The target is a bacterial type II toxin-antitoxin system toxin of the RelE/ParE family.

Target sequence: MLRASVSNSARRFVESREPKHRRQILNKILSLCQNPTPADSQPLKGTQLGERRATVGEYRIIYWVVQSEEEGLPDILYVGGIGKRNDDEVYRRFAR

Starting nanobody, numbered sequentially along the chain: QVQLQESGGGLVQAGGSLRLSCAASGSISDFFTLDWDRQAPGKQRELVATIFSDDVTDYADSVKGRFTISRDNAKNTVYLQMNSLKPEDTAVYYCNARKVVSPRKLVYYWGQGTQVTVSS

This is the structural model for those sequences.
């Protein structure tokens, strides 16, 4: 099982959501830690970190796995960005 | 560099309670996710509890309903309230956090741990 971490921008986005939507997003992040490649996840094209996108409600999560520097410690599910599904700006920061 | 320090461990009889504290030398508001882990002698370290926000937490099945993780950002402290303790809960308990230092590199921060011993 992966351990979660989030970028500062993703954190600010989540913290600005109403409580119900914040819980939805964070629970999706927990589920991605158990399975980072669920059926609703797609790799992003033209990126170099193995970035993927997944959907939760009206939101899109951009994330990738970061390998732990120490053997025996879990790898990290890193959430690089979160935005509304119709907001391509979050996607553009990662897709080139 | 942030340092984490656990306290509150000790010897307790089965059925008892303990509250562990994890104090940070820097602001814990920089860490969105904070965890408690434990390691018993001869066993692998295991995740016990995770906190994202006060209302989004996750627990190992073995401690659900007995343990509660919480955080106080003003005091830069994470807590683990442990109730209905069992001998199987005997372990060194560690808090940990993670910080991104580059897009491909995360650094784990761990405390030195606090011993919890539950006698029958």
């Amino acid at each position: 099982m992966l351990r979660a971490s989030v970028s500062n921008s993703a954190r600010r986005f989540v913290e600005s959501r109403e409580p119900k939507h914040r819980r939805q997003i964070l629970n999706k992040i927990l589920s991605l830690c158990q399975n980072p490649t669920p059926a609703d996840s797609q790799p992003l094209k033209g990126t170099q970190l193995g970035e993927r996108r997944a959907t939760v409600g009206e939101y899109r999560i951009i994330y990738w796995v970061v390998q732990s520097e120490e053997e025996g410690l879990p790898d990290i599910l890193y959430v690089g960005g979160i935005g509304k599904r119709n907001d391509d700006e979050v996607y553009r920061r990662f897709a080139r | 560099q942030v340092q984490l320090q656990e306290s509150g461990g000790g010897l307790v009889q089965a059925g008892g309670s303990l509250r562990l504290s994890c104090a940070a030398s820097g602001s814990i508001s920089d860490f969105f996710t904070l965890d408690w882990d434990r390691q018993a002698p001869g066993k692998q370290r295991e995740l016990v509890a995770t906190i994202f926000s006060d209302d989004v937490t996750d627990y190992a099945d073995s401690v659900k309903g007995r343990f509660t993780i919480s955080r106080d950002n003003a005091k830069n402290t994470v807590y683990l309230q442990m109730n209905s303790l069992k001998p199987e809960d005997t372990a060194v308990y560690y808090c940990n956090a993670r910080k991104v230092v580059s897009p491909r590199k995360l650094v784990y921060y761990w405390g030195q741990g606090t011993q919890v011993t539950v006698s029958s």

Nothing here is measured: the structures are predicted, and every effect on binding is a computational judgement of the modelled interface.

## Candidate 1

With p.Phe52Leu in the nanobody's CDR2, predicted binding is improved. Leucine gives up the ring's contact with target Ala4 but keeps Leu26, Ile29 and Leu30, while binder Val56 gains target Asn27 and Leu30. The smaller side chain may let the loop settle against this hydrophobic helix face. This becomes the baseline.

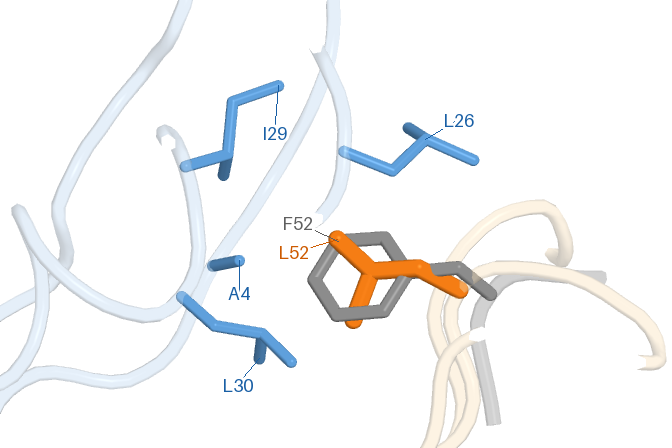
p.Phe52Leu beside target Ala4, Leu26, Ile29 and Leu30, with the old side chain gray, the new one orange and target residues blue. Dashes in these pictures mark polar contacts in a single prediction; the description keeps to bonds found in a majority of the models.

## Candidate 2

The combination p.Ser29Lys + p.Asp35Asn + p.Tyr108Ile ranks far lower and is dropped. Neutral Asn35 loses the salt bridge to target Arg3. In CDR3, Ile108 loses the tyrosine's contacts with target Leu73 and Ile76 and its hydrogen bond to the Pro74 backbone. Either loss could outweigh the backbone hydrogen bond Lys29 makes to target Arg11.

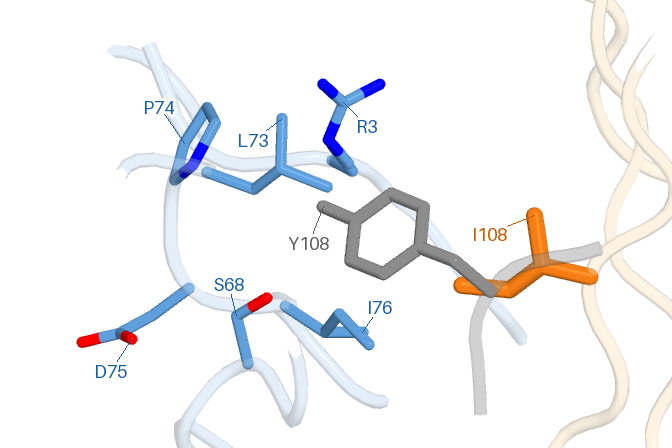
p.Tyr108Ile near target Arg3, Leu73, Pro74 and Ile76.

## Candidate 3

Predicted binding is sharply reduced by p.Phe32Ala + p.Asp55Gly + p.Lys105Ser, so the baseline stays. In CDR1, Phe32 spans target Val6, Arg11, Glu15 and Leu26, whereas alanine reaches only Arg11. Gly55 forfeits the salt bridge to target Arg23, and Ser105 loses target Glu69. Shortening all three side chains probably removes too much interface.

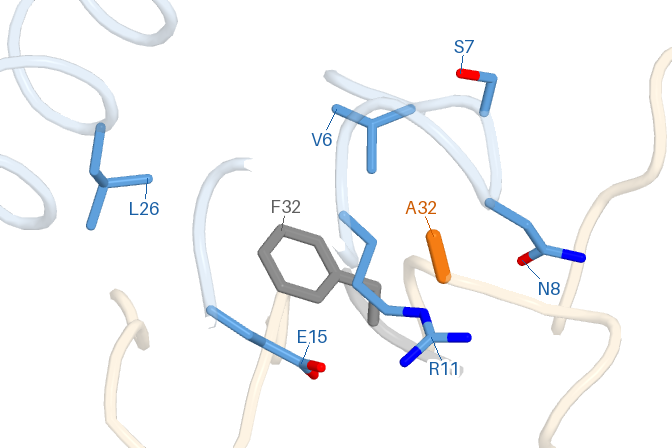
p.Phe32Ala among target Val6, Arg11, Glu15 and Leu26.

## Candidate 4

Together, p.Leu52Phe + p.Arg98Lys + p.Leu106Ile are predicted to be deleterious and are not kept. Phe52 regains target Ala4, but binder Val56 loses its added contacts, reversing the first candidate's gain. In CDR3, Lys98 retains the charge but not arginine's hydrogen bond to the target Ala4 backbone. Ile106 meets target Val66 and Ile76 just as leucine does.

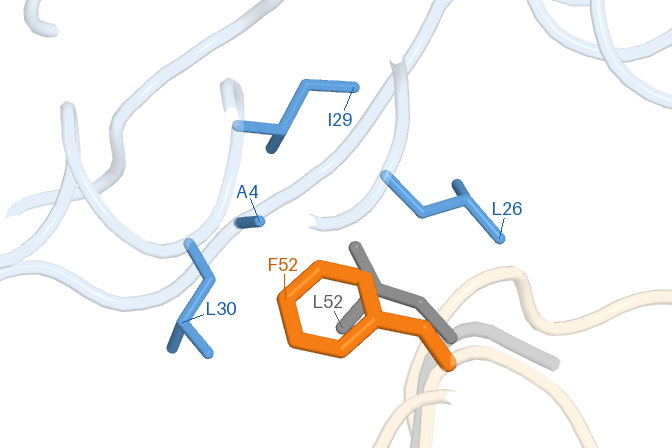
p.Leu52Phe facing target Ala4, Leu26, Ile29 and Leu30.

## Candidate 5

The pair p.Asp55Ile + p.Leu106Pro ranks higher. Ile55 trades the salt bridge to target Arg23 for a backbone hydrogen bond to it and packing against Arg22, Arg23 and Leu26. Arginine's aliphatic stem can be a good partner for a hydrophobic side chain. Pro106 keeps target Val66 and Ile76 and may stiffen CDR3, where Val100 now also reaches Val66. Either replacement could be responsible, and both enter the baseline.

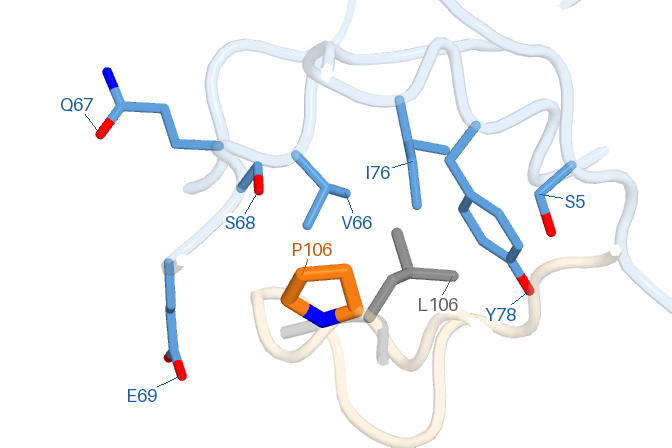
p.Leu106Pro near target Val66, Ile76 and Tyr78.

## Candidate 6

In CDR3, p.Val100Trp + p.Arg104Ile + p.Tyr108Leu is predicted to be very harmful and is discarded. Trp100 spreads over target Ser5, Val6, Ser7, Trp64, Tyr78 and Val79, but the rest of the loop loosens. Ile104 loses the hydrogen bond to the target Gln48 backbone, and Leu108 only grazes target Ile76. The indole may crowd its neighbours away, though losing Tyr108 could suffice.

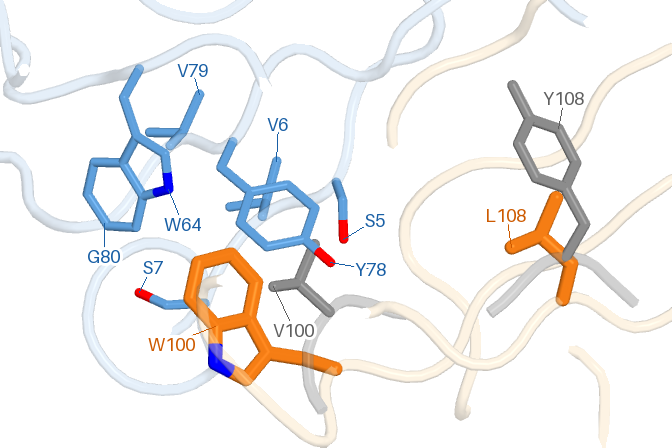
p.Val100Trp + p.Tyr108Leu, with target Ser5, Val6, Trp64 and Tyr78.

## Candidate 7

With p.Arg98Glu + p.Pro103Asn + p.Tyr108Gln, predicted binding is greatly reduced, and the baseline holds. Glu98 removes a like-charge pairing with target Arg3, but also the Ala4 backbone hydrogen bond and the Ile76 contact. Asn103 loses target Leu49 and Trp64, and Gln108 retains only target Ile76. Better charge matching apparently cannot pay for so many lost anchors.

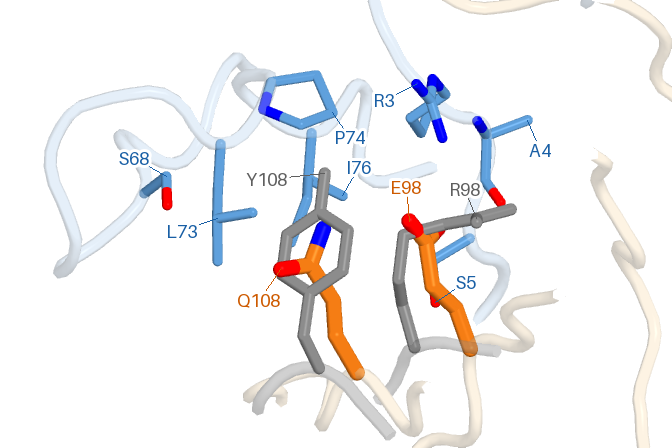
p.Tyr108Gln + p.Arg98Glu near target Arg3, Ala4, Leu73 and Ile76.

## Candidate 8

The set p.Phe32Tyr + p.Leu52Phe + p.Arg98Lys ranks lower and is left behind. Tyr32 adds a hydrogen bond to target Glu15, while Lys98 again lacks the one to Ala4. Phe52, already disfavored on its own, returns too, so the tyrosine itself cannot be judged.

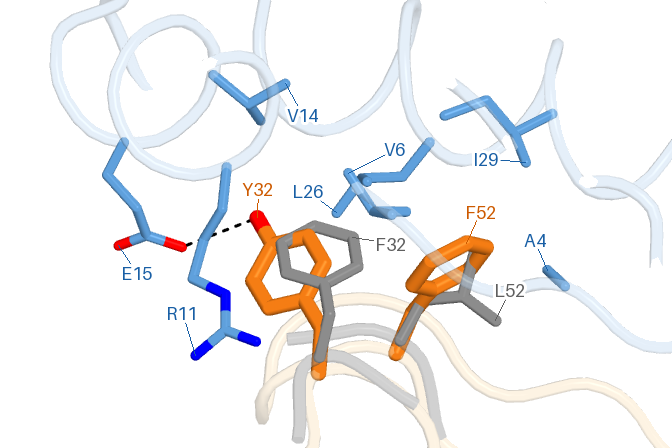
p.Phe32Tyr + p.Leu52Phe among target Val6, Arg11, Glu15 and Leu26.

## Candidate 9

The pair p.Asp35Lys + p.Pro106Val is predicted to be strongly deleterious and is rejected. The nanobody cannot be placed reliably, so there are no new contacts to read. Lys35 is the likelier cause, since it puts a positive charge where aspartate pairs with target Arg3. Valine is a milder change for a position facing target Val66 and Ile76.

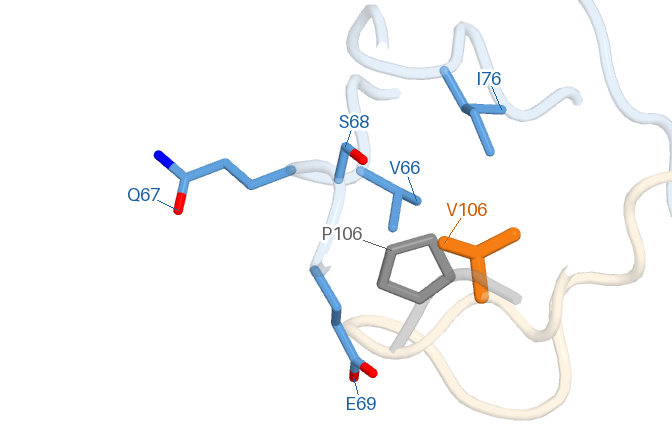
p.Pro106Val with target Val66, Ser68 and Ile76.

## Candidate 10

Introducing p.Ile55Arg + p.Tyr108Trp ranks far lower, leaving the baseline in place. Arg55 hydrogen-bonds to the target Glu15 backbone, but sits near the like-charged Arg22 and loses Arg23 and Leu26. Binder Phe32 also slips off target Val6 and Leu26. Trp108 keeps extensive packing but swaps the hydrogen bond to target Pro74 for one to Ser68. Charge repulsion and the lost backbone bond are both plausible costs.

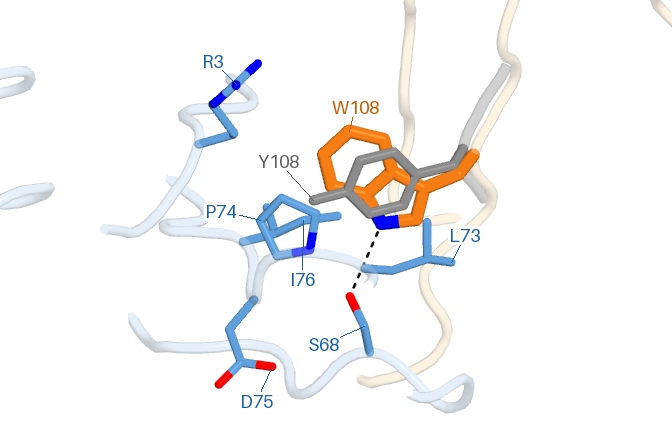
p.Tyr108Trp beside target Ser68, Leu73, Pro74 and Ile76.

## Candidate 11

Alone, p.Ser53Asp is predicted to be neutral and is not adopted. This CDR2 position gains firmer contact with target Leu26 but brings a negative charge near target Glu15, and binder Ile55 loses its hydrogen bond to Arg23. These effects may cancel.

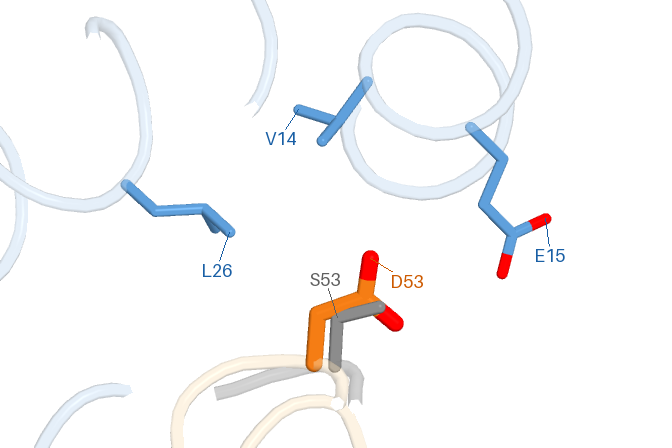
p.Ser53Asp near target Val14, Glu15 and Leu26.

## Candidate 12

For p.Phe32Leu + p.Asp58Asn + p.Lys99Glu, predicted binding is improved. Leu32 keeps target Val6, Arg11 and Leu26 and adds Val14 and Glu15, suggesting that a branched side chain fits here better than a flat ring. Nearby, binder Ser29 and Asp30 make backbone hydrogen bonds to Arg11, and Asp30 adds a salt bridge. Asn58 rests on target Leu30, while Glu99 stays peripheral. The credit cannot be divided, and all three join the baseline.

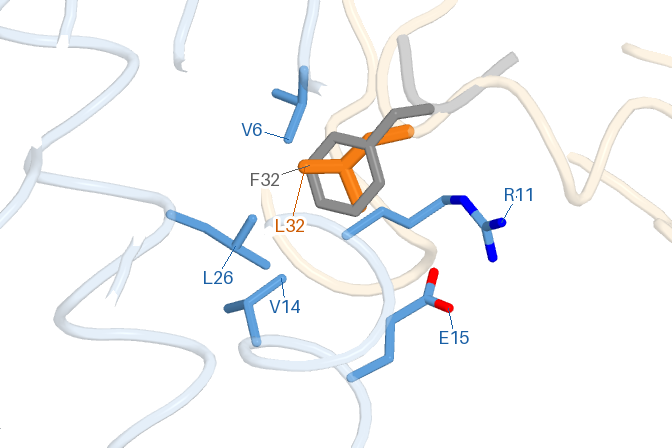
p.Phe32Leu among target Val6, Arg11, Val14, Glu15 and Leu26.

## Candidate 13

Predicted binding is essentially unchanged by p.Arg104Tyr, which is not carried forward. Tyrosine loses the hydrogen bond to the target Gln48 backbone and the Leu49 contact, while binder Arg98 gains a backbone hydrogen bond to target Ser5. Arg104 therefore seems dispensable.

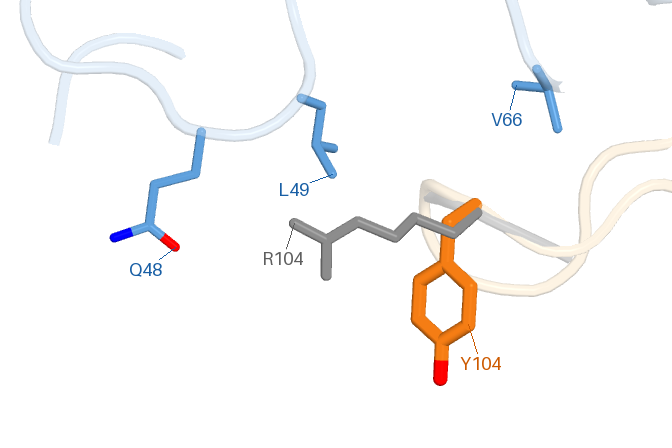
p.Arg104Tyr near target Gln48, Leu49 and Val66.

## Candidate 14

The combination p.Leu32Glu + p.Val56Asn is predicted to be very harmful, and the baseline stands. Glu32 loses all of leucine's contacts, and binder Ser29 and Asp30 lose their bonds to target Arg11. A carboxylate probably suits this partly hydrophobic site beside target Glu15 poorly. Asn56 keeps target Leu26 and hydrogen-bonds to Asn27, but loses Arg23.

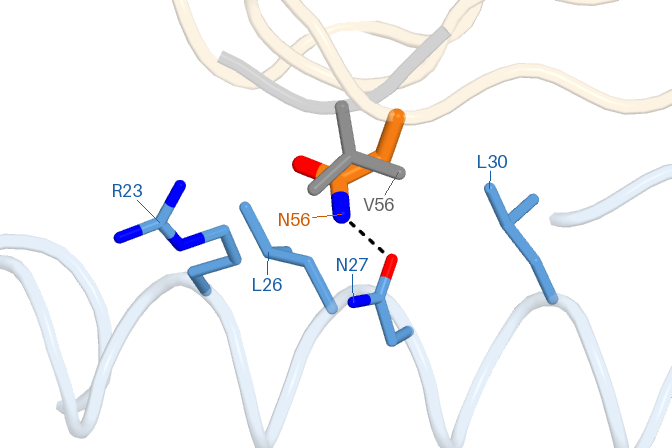
p.Val56Asn against target Arg23, Leu26, Asn27 and Leu30.

## Candidate 15

With p.Leu52Tyr + p.Asn58Leu + p.Arg98Ser, the design ranks lower and is set aside. Tyr52 adds target Leu30 and Leu58 adds target Met1, but Ser98 loses target Arg3 and the Ala4 hydrogen bond. Binder Leu32 also loses target Arg11 and Val14. The result fits the earlier pattern for a ring at 52 and for replacing Arg98, without separating them.

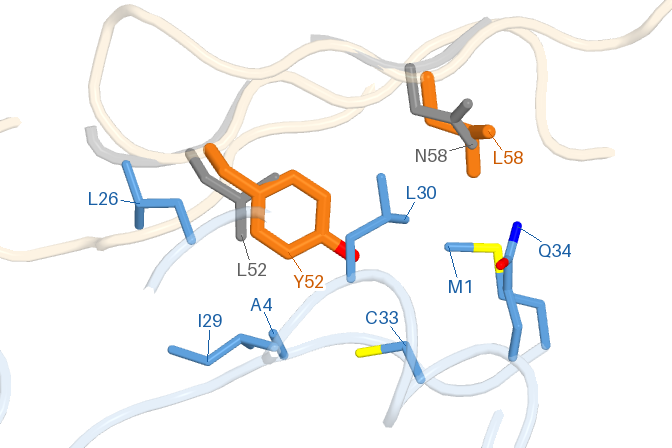
p.Leu52Tyr + p.Asn58Leu with target Met1, Leu26, Ile29 and Leu30.

## Candidate 16

The replacement p.Ile55Leu is predicted to be harmless but brings no gain, so isoleucine stays. Leucine still lies against target Arg22 and Leu26 and exchanges packing with Arg23 for a backbone hydrogen bond. Either branching pattern appears to serve.

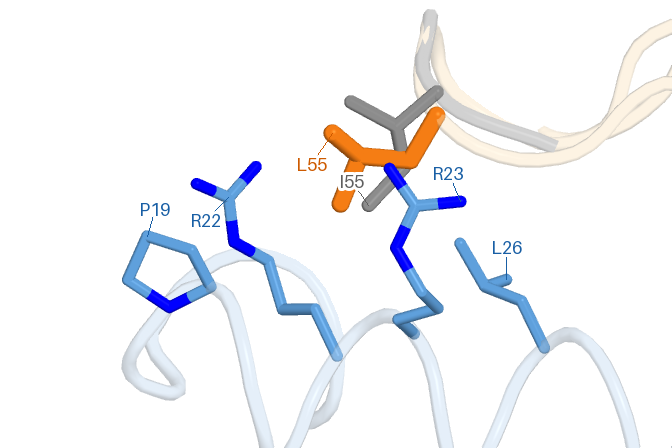
p.Ile55Leu beside target Pro19, Arg22, Arg23 and Leu26.

## Candidate 17

The trio p.Asp54Tyr + p.Val56Thr + p.Arg98Ile ranks much lower and is dropped. Tyr54 finds no lasting partner. Thr56, though valine-sized, loses target Arg23, Leu26 and Asn27, perhaps because its hydroxyl disfavors burial. Ile98 keeps target Ile76 but loses Arg3 and the Ala4 hydrogen bond, so both CDR2 and CDR3 give up contacts.

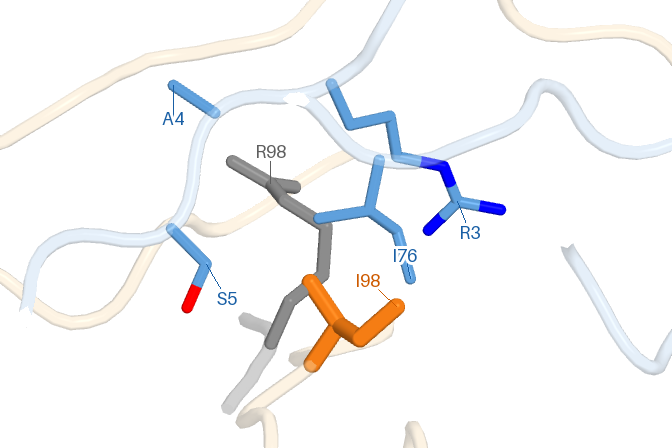
p.Arg98Ile near target Arg3, Ala4, Ser5 and Ile76.

## Candidate 18

Overall, p.Asp54Glu + p.Glu99Lys + p.Val100Ala is predicted to be neutral, and the baseline remains. Positions 54 and 99 make little contact either way. Ala100 keeps only target Tyr78, and binder Pro103 and Arg104 lose their hydrogen bonds. Binder Pro106 picks up target Ile76 and Tyr78, which may compensate.

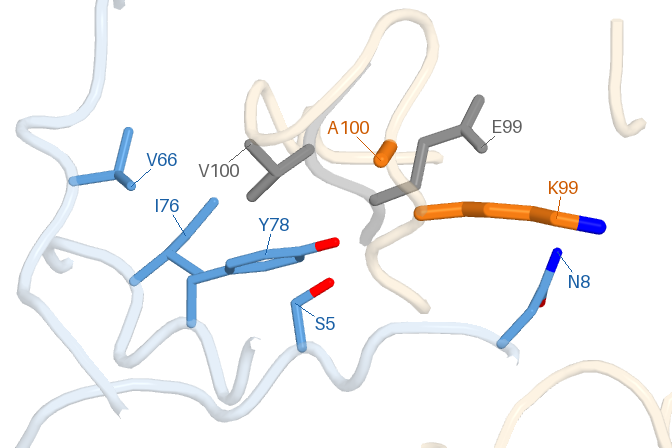
p.Val100Ala + p.Glu99Lys with target Ser5, Asn8, Val66, Ile76 and Tyr78.

## Candidate 19

With p.Asp54Ser + p.Pro103Met, predicted binding is about unchanged, and neither is kept. Ser54 stays off the target. Met103 preserves proline's contact with target Leu49 and the backbone hydrogen bond to Trp64, and adds packing against that ring. Binder Arg104 loses its bond to target Gln48, possibly offsetting this.

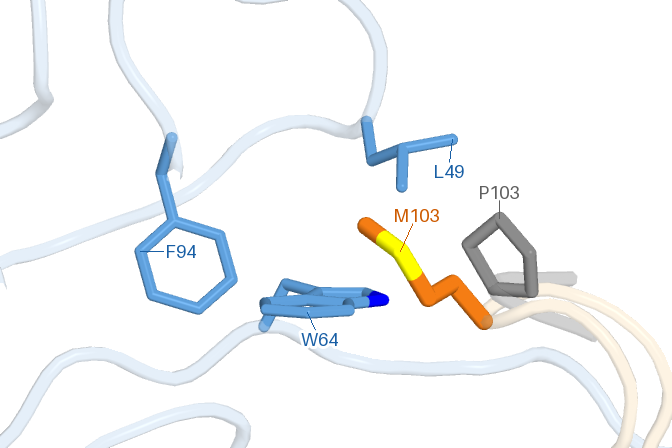
p.Pro103Met near target Leu49, Trp64 and Phe94.

## The final design

The best design is candidate 12, which carries p.Phe32Leu + p.Phe52Leu + p.Asp55Ile + p.Asp58Asn + p.Lys99Glu + p.Leu106Pro. It ranks far higher than the starting nanobody, and its interface is predicted with confidence.

Final sequence: QVQLQESGGGLVQAGGSLRLSCAASGSISDFLTLDWDRQAPGKQRELVATILSDIVTNYADSVKGRFTISRDNAKNTVYLQMNSLKPEDTAVYYCNAREVVSPRKPVYYWGQGTQVTVSS

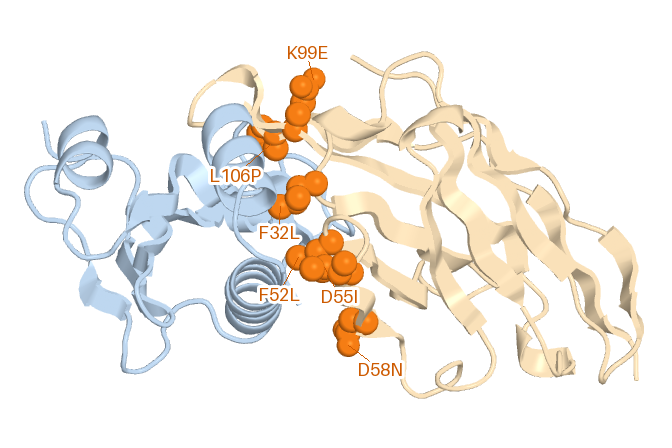
The final complex, with the target pale blue, the binder pale orange and side chains that differ from the start as orange spheres.

## What this target wants

On the target's helical face around Leu26, the predictions favor medium-sized aliphatic side chains: Leu32, Leu52, isoleucine or leucine at 55, and Val56. Only the preference for leucine over phenylalanine at 52 is isolated; the rest is inferred largely from combinations. They also favor acidic partners for two target arginines, with binder Asp35 and Asp37 meeting Arg3, and Asp30 meeting Arg11.

In CDR3, the predictions favor Arg98 and Tyr108, which combine packing with hydrogen bonds to the target backbone at Ala4 and Pro74. Every candidate replacing either ranks lower, although always with other replacements present. Compact nonpolar residues at 100 and 106 cover the target's Val66, Ile76 and Tyr78 patch. Binder positions 53, 54, 99 and 104 look tolerant, and 103 accepts methionine.

The features to avoid, as predicted, are rings at 52, alanine or glutamate at 32, loss of the acid at 35, glycine or arginine at 55, polar residues at 56 and perhaps tryptophan at 100. Extra contacts from one large side chain are no sign of better predicted binding when its neighbours lose theirs.